# Editing a nanobody against an anti-sigma factor antagonist

The target is an anti-sigma factor antagonist from Gammaproteobacteria: MSAKNGSGNRWWCSRGTGVGRDKMELTKRVLDNTVVVDIAGSLDTQTAGSAIDALQVHLDTSPDHLLINLSGLDFVSSSGLRVILRAAKRVRAYGGKMKVCGAQGMVKEVLEISGFDRLLELHDEEAQALAAF

The starting nanobody, numbered sequentially: EVQLVESGGGLVQAGGSLRLSCAASGFTSDDLDMYWYRQAPGKEREWVAAIVFDDFTDYADSVKGRFTISRDNSKNTVYLQMNSLKPEDTAVYYCNVIELYDYGLPANYWGQGTQVTVSS

Here is the predicted structure of the unmutated complex.
């Protein structure tokens, strides 16, 4: 099922990719001394392994500040939440700080119901999260 | 039917210890986030401790070093070992379990609570 979060626009599904829930992109940016990781698409059982591997590369440098930006994420399952918690556990282990921002719609709701707002520092916008470091 | 059964509350002198248990049954998922909350008379319910995936644990500042959360996944039971108890720890303690799925929204369940009273 090509399910979409938001306006009902099927733009990225019509570009020859599979259903949106089966695709995930993870990209890195560096802003001063903060590593920002953008996760887009779907973070679920099918994509969690790739997300762990990609994220591990950035965690191996032990960045003092890590920000995970979920503004492009359309879907997250229990397997996806485990990816985020593994990152948090790793960052805590080397004494760094991790924050999360940009969750919208169903993804934001899943994070809140799952108690992640008590376990992690969540911000609505990237700028807010960056300022809070 | 989902059931949460809390036990282990009671009256204890300051400096003493109690161990709370919450047995969870009736869940269809193996992915359970388990929490303890407490509510003192006239106060808002507050988070105490969490144990989630892969035994990631965290604690409220007021209980760090004194309380330990743990679980037995074979029994779906979460424990709260409470040491060095203070009168300020007097509250009804609630088990909170969040059932996680690979689809849909998580489900949130609360126990009925167990009273802990710490005398000075």

All structures and binding effects here are computed rather than measured, with a model scoring each interface.

## I98H/D102L

In the binder's CDR3, I98 rests against target I113 and S114, and D102 hydrogen-bonds to target S78 and S79. What happens with I98H/D102L?

Prediction: The mutant is far inferior to the start by the score and cannot be placed confidently. Leucine's inability to hydrogen-bond through its side chain may matter, as may histidine's polarity beside a hydrophobic patch.

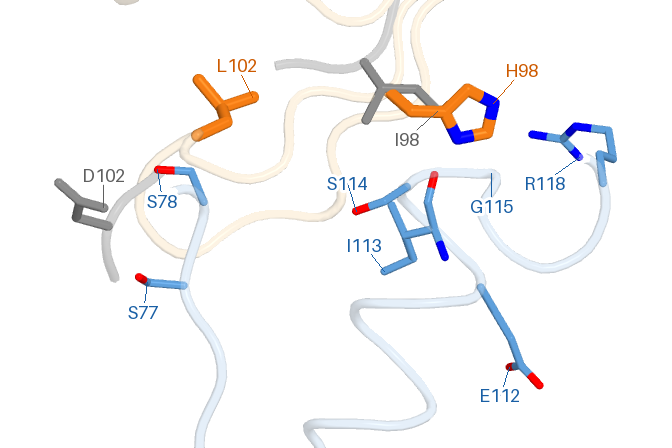
I98H/D102L overlaid on the starting pose near target S78, I113 and S114, with old side chains gray, new ones orange and target residues blue. Dashes in these pictures mark polar contacts in a single prediction; only those that persist from model to model count as bonds in the text.

## D31Q/P106W

Binder D31, in CDR1, hydrogen-bonds to target S78, while P106, in CDR3, lies against target V110 and I113. How does D31Q/P106W compare?

Prediction: Predicted affinity is much lower, and no reliable pose emerges. Replacing a compact, rigid proline with tryptophan could disturb the loop, though D31Q may contribute.

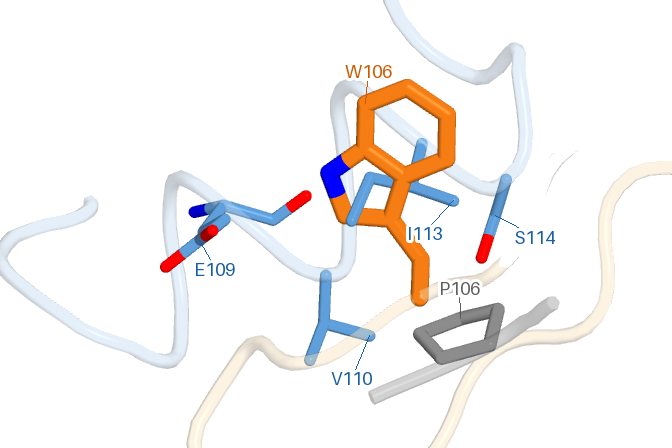
P106W overlaid on the starting pose beside target V110 and I113.

## D31N/D102E

Both of these binder aspartates hydrogen-bond to target S78, and D102 also to S79. What does D31N/D102E do?

Prediction: The score rates it superior, so it becomes the working design. N31 bonds to target R82. E102 keeps both serines and adds target T45 and S77, while binder Y103 settles against target F75. Glutamate's extra reach plausibly suits this hydroxyl-rich cluster, although neither edit is tested alone.

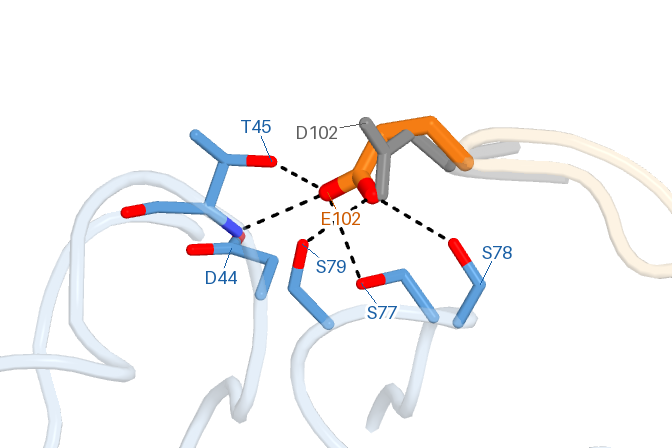
D102E among target T45, S77, S78 and S79.

## A50P/D54T/F56W/Y101L

In the working design's CDR2, A50 grazes target L119, D54 pairs with target R82, and F56 covers target L85, A88, K89 and R92. Binder Y101 shares a backbone hydrogen bond with target S78. Where does A50P/D54T/F56W/Y101L land?

Prediction: It is inferior by the score. P50 meets L119 and W56 covers the same patch, but T54 loses the salt bridge and L101 only brushes the target. Those losses may outweigh the added packing.

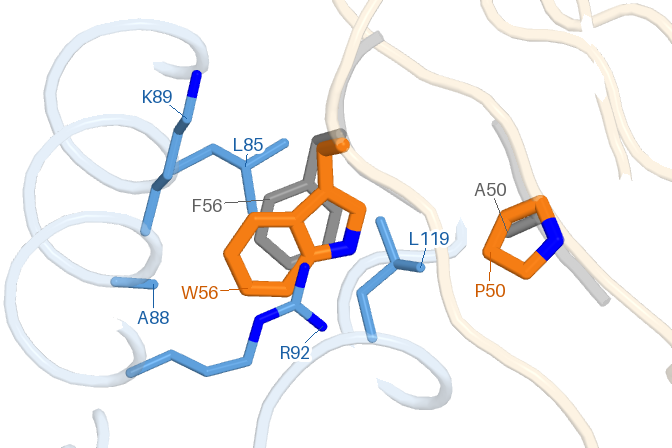
A50P and F56W beside target L85, A88, K89, R92 and L119.

## D54E/T57I/Y101F/A107K

Binder D54 forms a salt bridge with target R82, and the backbones of T57 and Y101 bond to target R92 and S78, respectively. A107, in CDR3, has no lasting contact. What follows from D54E/T57I/Y101F/A107K?

Prediction: Predicted affinity is higher, and all four edits are carried forward. The salt bridge and backbone bonds survive, K107 remains free, and binder F56 gains target L119. Such similar contacts do not reveal which edit helps.

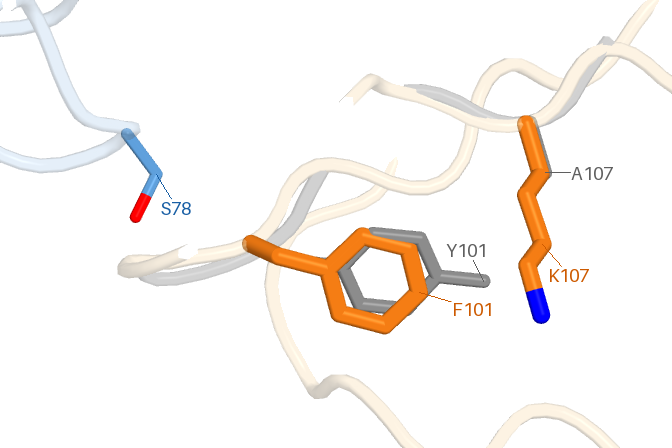
Y101F and A107K, shown with target S78.

## F53M/Y103R

Binder F53, in CDR2, sits on target L81, R82 and L85, and Y103 on target F75. Does F53M/Y103R shift the balance?

Prediction: The score is essentially level, and the working design stays. M53 covers the same residues, suggesting that a flexible hydrophobe can replace the ring. R103 leaves F75, so that contact appears dispensable.

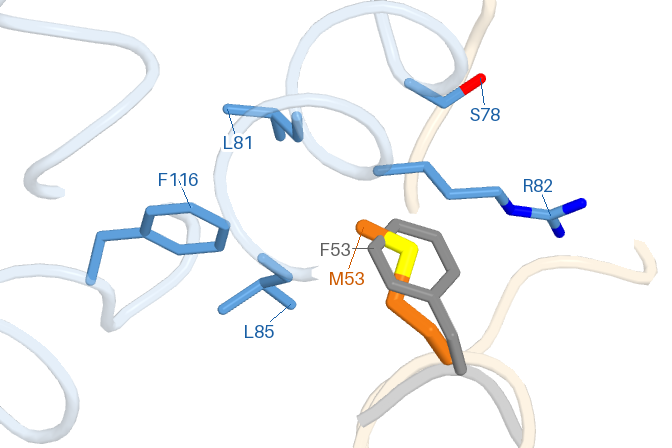
F53M against target L81, R82 and L85.

## V52I/D58L/F101L/Y103W

In CDR2, V52 contacts target L85 and L119, and D58 here only skims target R92 and L119. Binder F101 makes the backbone bond to target S78, and Y103 touches target F75. How does V52I/D58L/F101L/Y103W fare?

Prediction: This mutant is greatly inferior by the score. The edited positions keep their partners, and L58 packs more closely, but binder F56 loses target L119 and binder L105 loses target M106. Added bulk may displace these neighbours, though the contacts hardly explain so large a drop.

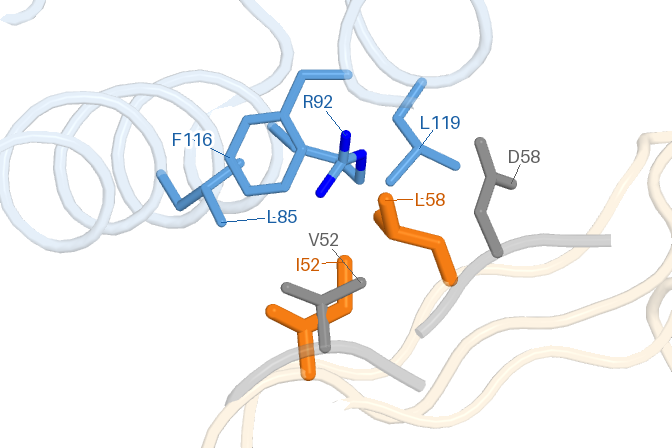
V52I and D58L near target L85, R92 and L119.

## N31Y/L105M

Binder N31 hydrogen-bonds to target R82, and L105, in CDR3, lies along target M106, E109 and I113. What comes of N31Y/L105M?

Prediction: Predicted affinity hardly changes, and neither edit is kept. Y31 trades the hydrogen bond for packing on target S78, while M105 exchanges target I113 for V110. These swaps may roughly cancel.

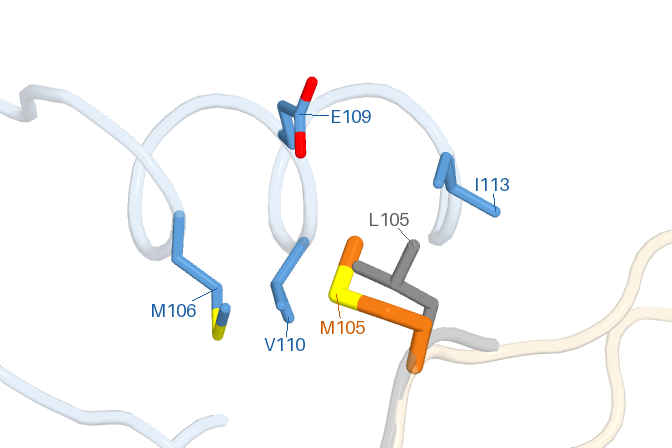
L105M beside target M106, E109, V110 and I113.

## Y35F/F53Y

In CDR1, Y35 hydrogen-bonds to the backbone of target S114 and touches target L119. Binder F53 rests on target L81, R82 and L85. What is the effect of Y35F/F53Y, which removes one hydroxyl and adds another?

Prediction: The two designs are comparable by the score, so the working design stands. F35 loses the bond and makes only glancing contact, while Y53 swaps target L81 for R86. The hydroxyl at 35 seems optional, unless Y53 compensates.

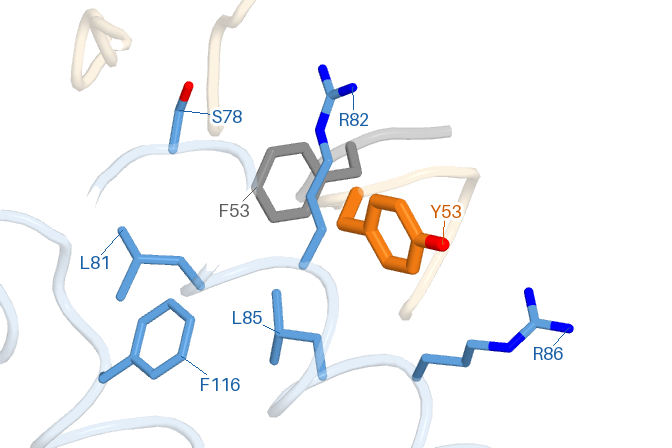
F53Y near target L81, R82, L85 and R86.

## Y35T/F101L/E102L/P106R

Binder Y35 and F101 bond to the target backbone at S114 and S78, respectively. E102 engages target T45 and S77 through S79, and P106 meets target V110 and I113. What about Y35T/F101L/E102L/P106R?

Prediction: Predicted affinity is far lower, with no trustworthy pose. Likely costs include stripping the carboxylate from the polar cluster and putting a charge against a hydrophobic patch, but the four edits cannot be separated.

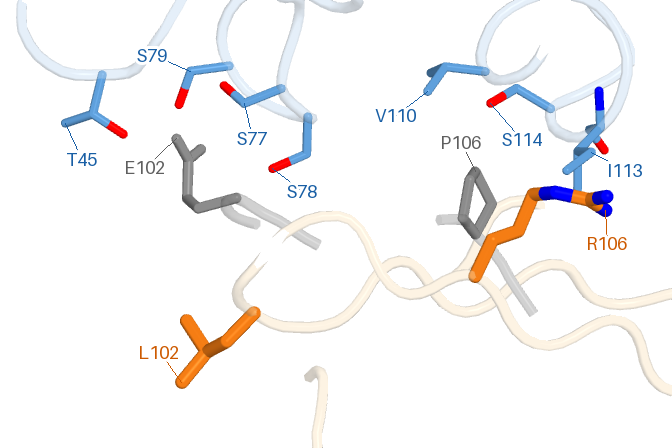
E102L and P106R overlaid on the working design's pose near target S77, S78, S79, V110 and I113.

## F56M/E102V

Binder F56 spans target L85, A88, K89, R92 and L119, while E102 bonds to target T45 and the three serines. How does the model judge F56M/E102V?

Prediction: The score marks it as much inferior, and its placement is uncertain. Every mutant with a nonpolar residue at 102 has so far failed to dock confidently, which implicates valine, although losing the ring at 56 may also hurt.

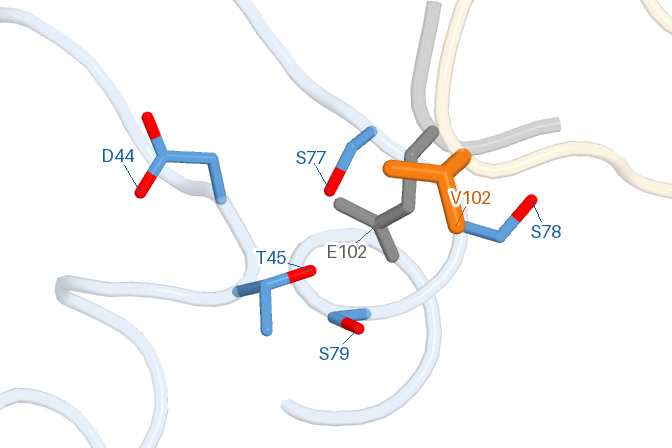
E102V near target T45, S77, S78 and S79.

## D33A

Binder D33, in CDR1, makes only faint contact with target S114 and F116. What does the single edit D33A do?

Prediction: Predicted affinity is much higher, and this becomes the working design. A33 just brushes S114. Binder Y35 gains target G115, while V52 and I98 lose target L119 and I113, respectively. Contacts alone do not explain the gain. Probably the aspartate was costly to bury near a hydrophobic surface without a charged partner, and a small neutral side chain avoids that cost.

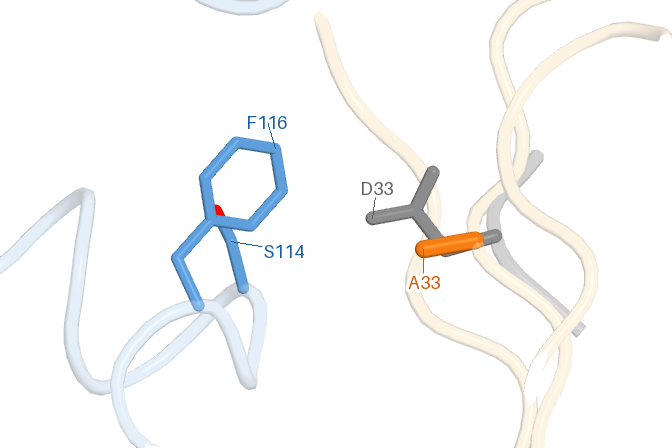
D33A beside target S114 and F116.

## Y35S/A50R/D58Y/F101I

Binder Y35 now lies on target S114, G115 and L119, A50 grazes target L119, D58 pairs with target R92, and F101 bonds through its backbone to target S78. Where does Y35S/A50R/D58Y/F101I stand?

Prediction: By the score, it is far inferior. R50 bonds to the backbone of G115, Y58 reaches L119, and I101 keeps a bond to S78. However, S35 disengages, the R92 salt bridge disappears, and framework residue W47 leaves target R118. The new contacts apparently cannot repay these losses.

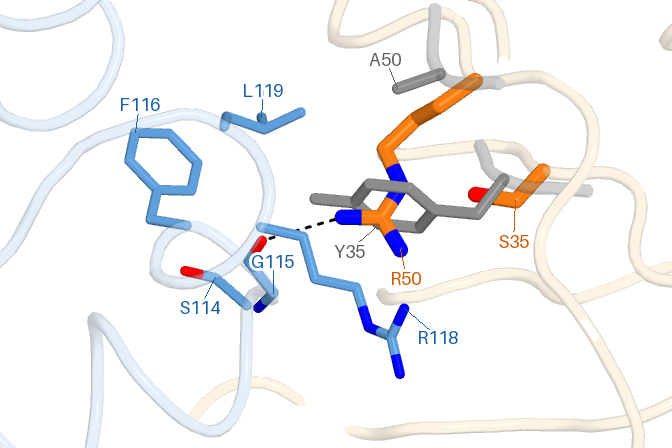
Y35S and A50R near target S114, G115, R118 and L119.

## F53A/I57R

Binder F53 covers target L81, R82 and L85, whereas I57 bonds to target R92 through its backbone. What results from F53A/I57R?

Prediction: Lower predicted affinity results. R57 keeps the backbone bond, but A53 reaches only R82, and binder E54 loses its salt bridge there. Uncovering the two leucines is a likely cost, and arginine near R92 might add repulsion.

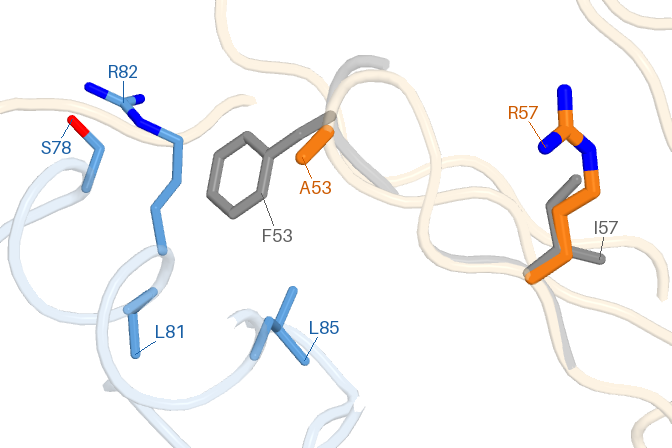
F53A and I57R, shown with target L81, R82 and L85.

## I98P

Binder I98 now leans on target S114 alone. How does I98P compare?

Prediction: It proves inferior by the score. P98 still meets S114, and binder E102 merely shifts its packing from target S77 to S79. The contacts offer little explanation, but proline may constrain the base of CDR3 unfavorably.

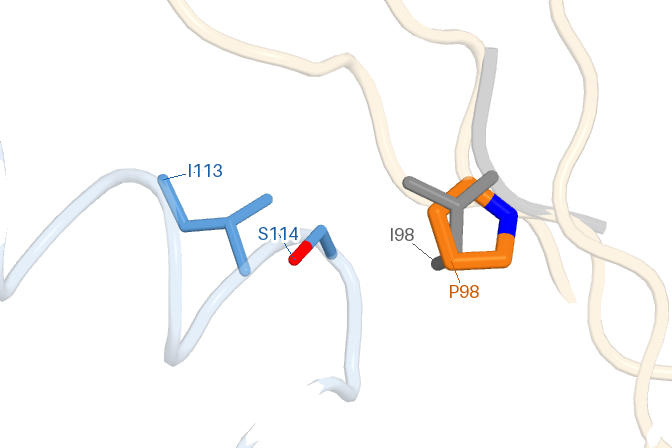
I98P beside target I113 and S114.

## A33T/V52I

Binder A33 lightly touches target S114, and V52 nestles against target L85 and F116. What happens when A33T/V52I enlarges both?

Prediction: Predicted affinity is much lower. T33 still only skims S114, while I52 adds target L119 and binder F56 loses target A88. Space may be tight here. Both mutants carrying V52I do very poorly, though neither isolates it.

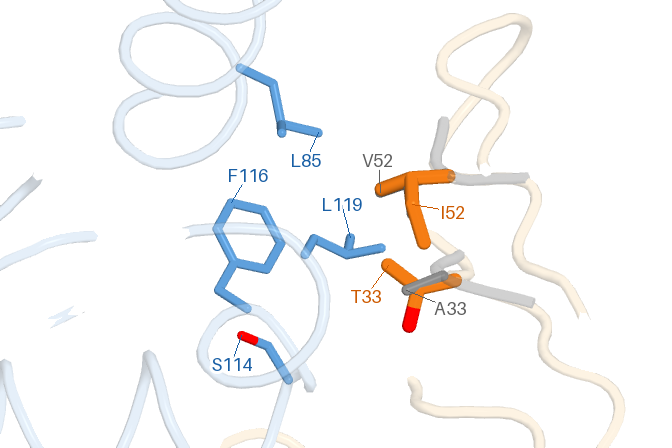
A33T and V52I near target L85, S114, F116 and L119.

## F53I/F101Y/E102S/L105F

Binder F53 contacts target L81, R82 and L85, F101 bonds to target S78, E102 engages the target's T45 and serine cluster, and L105 meets target M106, E109 and I113. How does F53I/F101Y/E102S/L105F perform?

Prediction: The score puts it down as inferior. I53 adds target F116, F105 adds target V110, and Y101 keeps its backbone bonds. S102, however, makes none of glutamate's hydrogen bonds. Serine seems too short, and the extra packing apparently does not compensate.

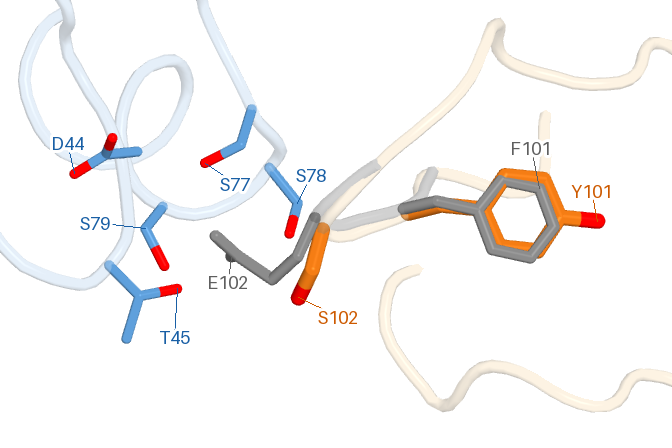
F101Y and E102S near target T45, S77, S78 and S79.

## F56L

The ring of binder F56 stretches across target L85, A88, K89, R92 and L119. What does F56L change?

Prediction: Predicted affinity is lower. L56 retains only the two leucines, binder I57 loses its bond to R92, and binder D55 switches its salt bridge from target K89 to R86. The broad ring probably both covers this helix and positions its CDR2 neighbours.

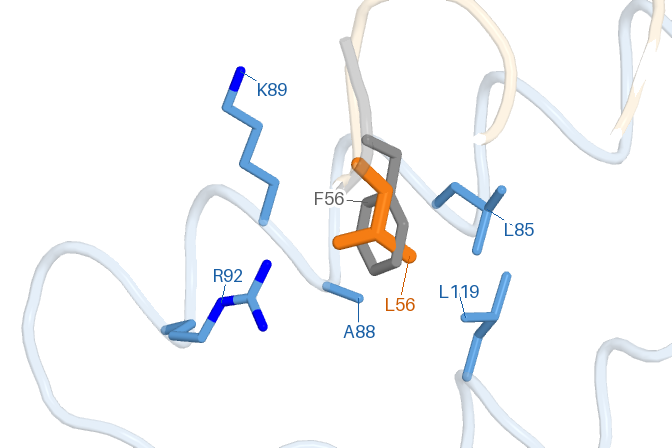
F56L beside target L85, A88, K89, R92 and L119.

## What this target wants from a binder

The best design carries D31N/D33A/D54E/T57I/Y101F/D102E/A107K. It has a confidently modelled interface and is far superior to the start by the score.

Its sequence is: EVQLVESGGGLVQAGGSLRLSCAASGFTSDNLAMYWYRQAPGKEREWVAAIVFEDFIDYADSVKGRFTISRDNSKNTVYLQMNSLKPEDTAVYYCNVIELFEYGLPKNYWGQGTQVTVSS

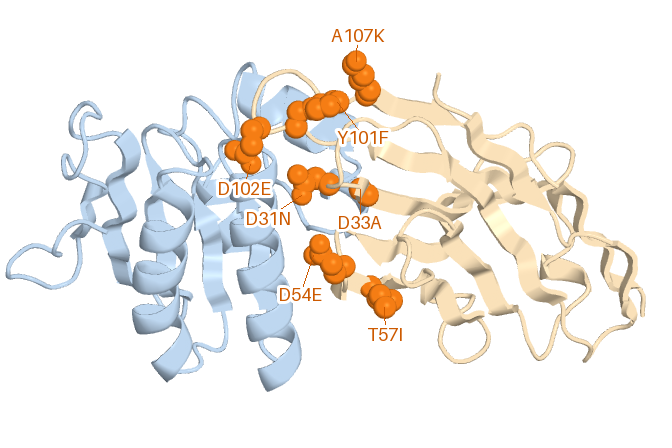
The final complex, with the target pale blue, the binder pale orange and side chains that differ from the start as orange spheres.

The predictions favor hydrophobic CDR2 side chains on the target helix bearing L81, L85 and A88: phenylalanine at binder position 56, a sizeable side chain at 53, and a compact valine at 52. Around them, binder E54, D55 and D58 pair with target R82, K89 and R92.

In CDR3, they favor glutamate at 102 for the target's T45 and serine cluster, beside an aromatic residue at 101 whose backbone bonds to target S78. Binder L105 and P106 cover the helix bearing target V110 and I113, and I98 and an aromatic residue at 35 lie by target S114.

The clearest single gain comes from alanine in place of aspartate at binder position 33. Single edits also argue against leucine at 56 and proline at 98. Combined edits suggest, less firmly, avoiding nonpolar or very short residues at 102, small ones at 35 and 53, and extra bulk at 33, 52 or 106.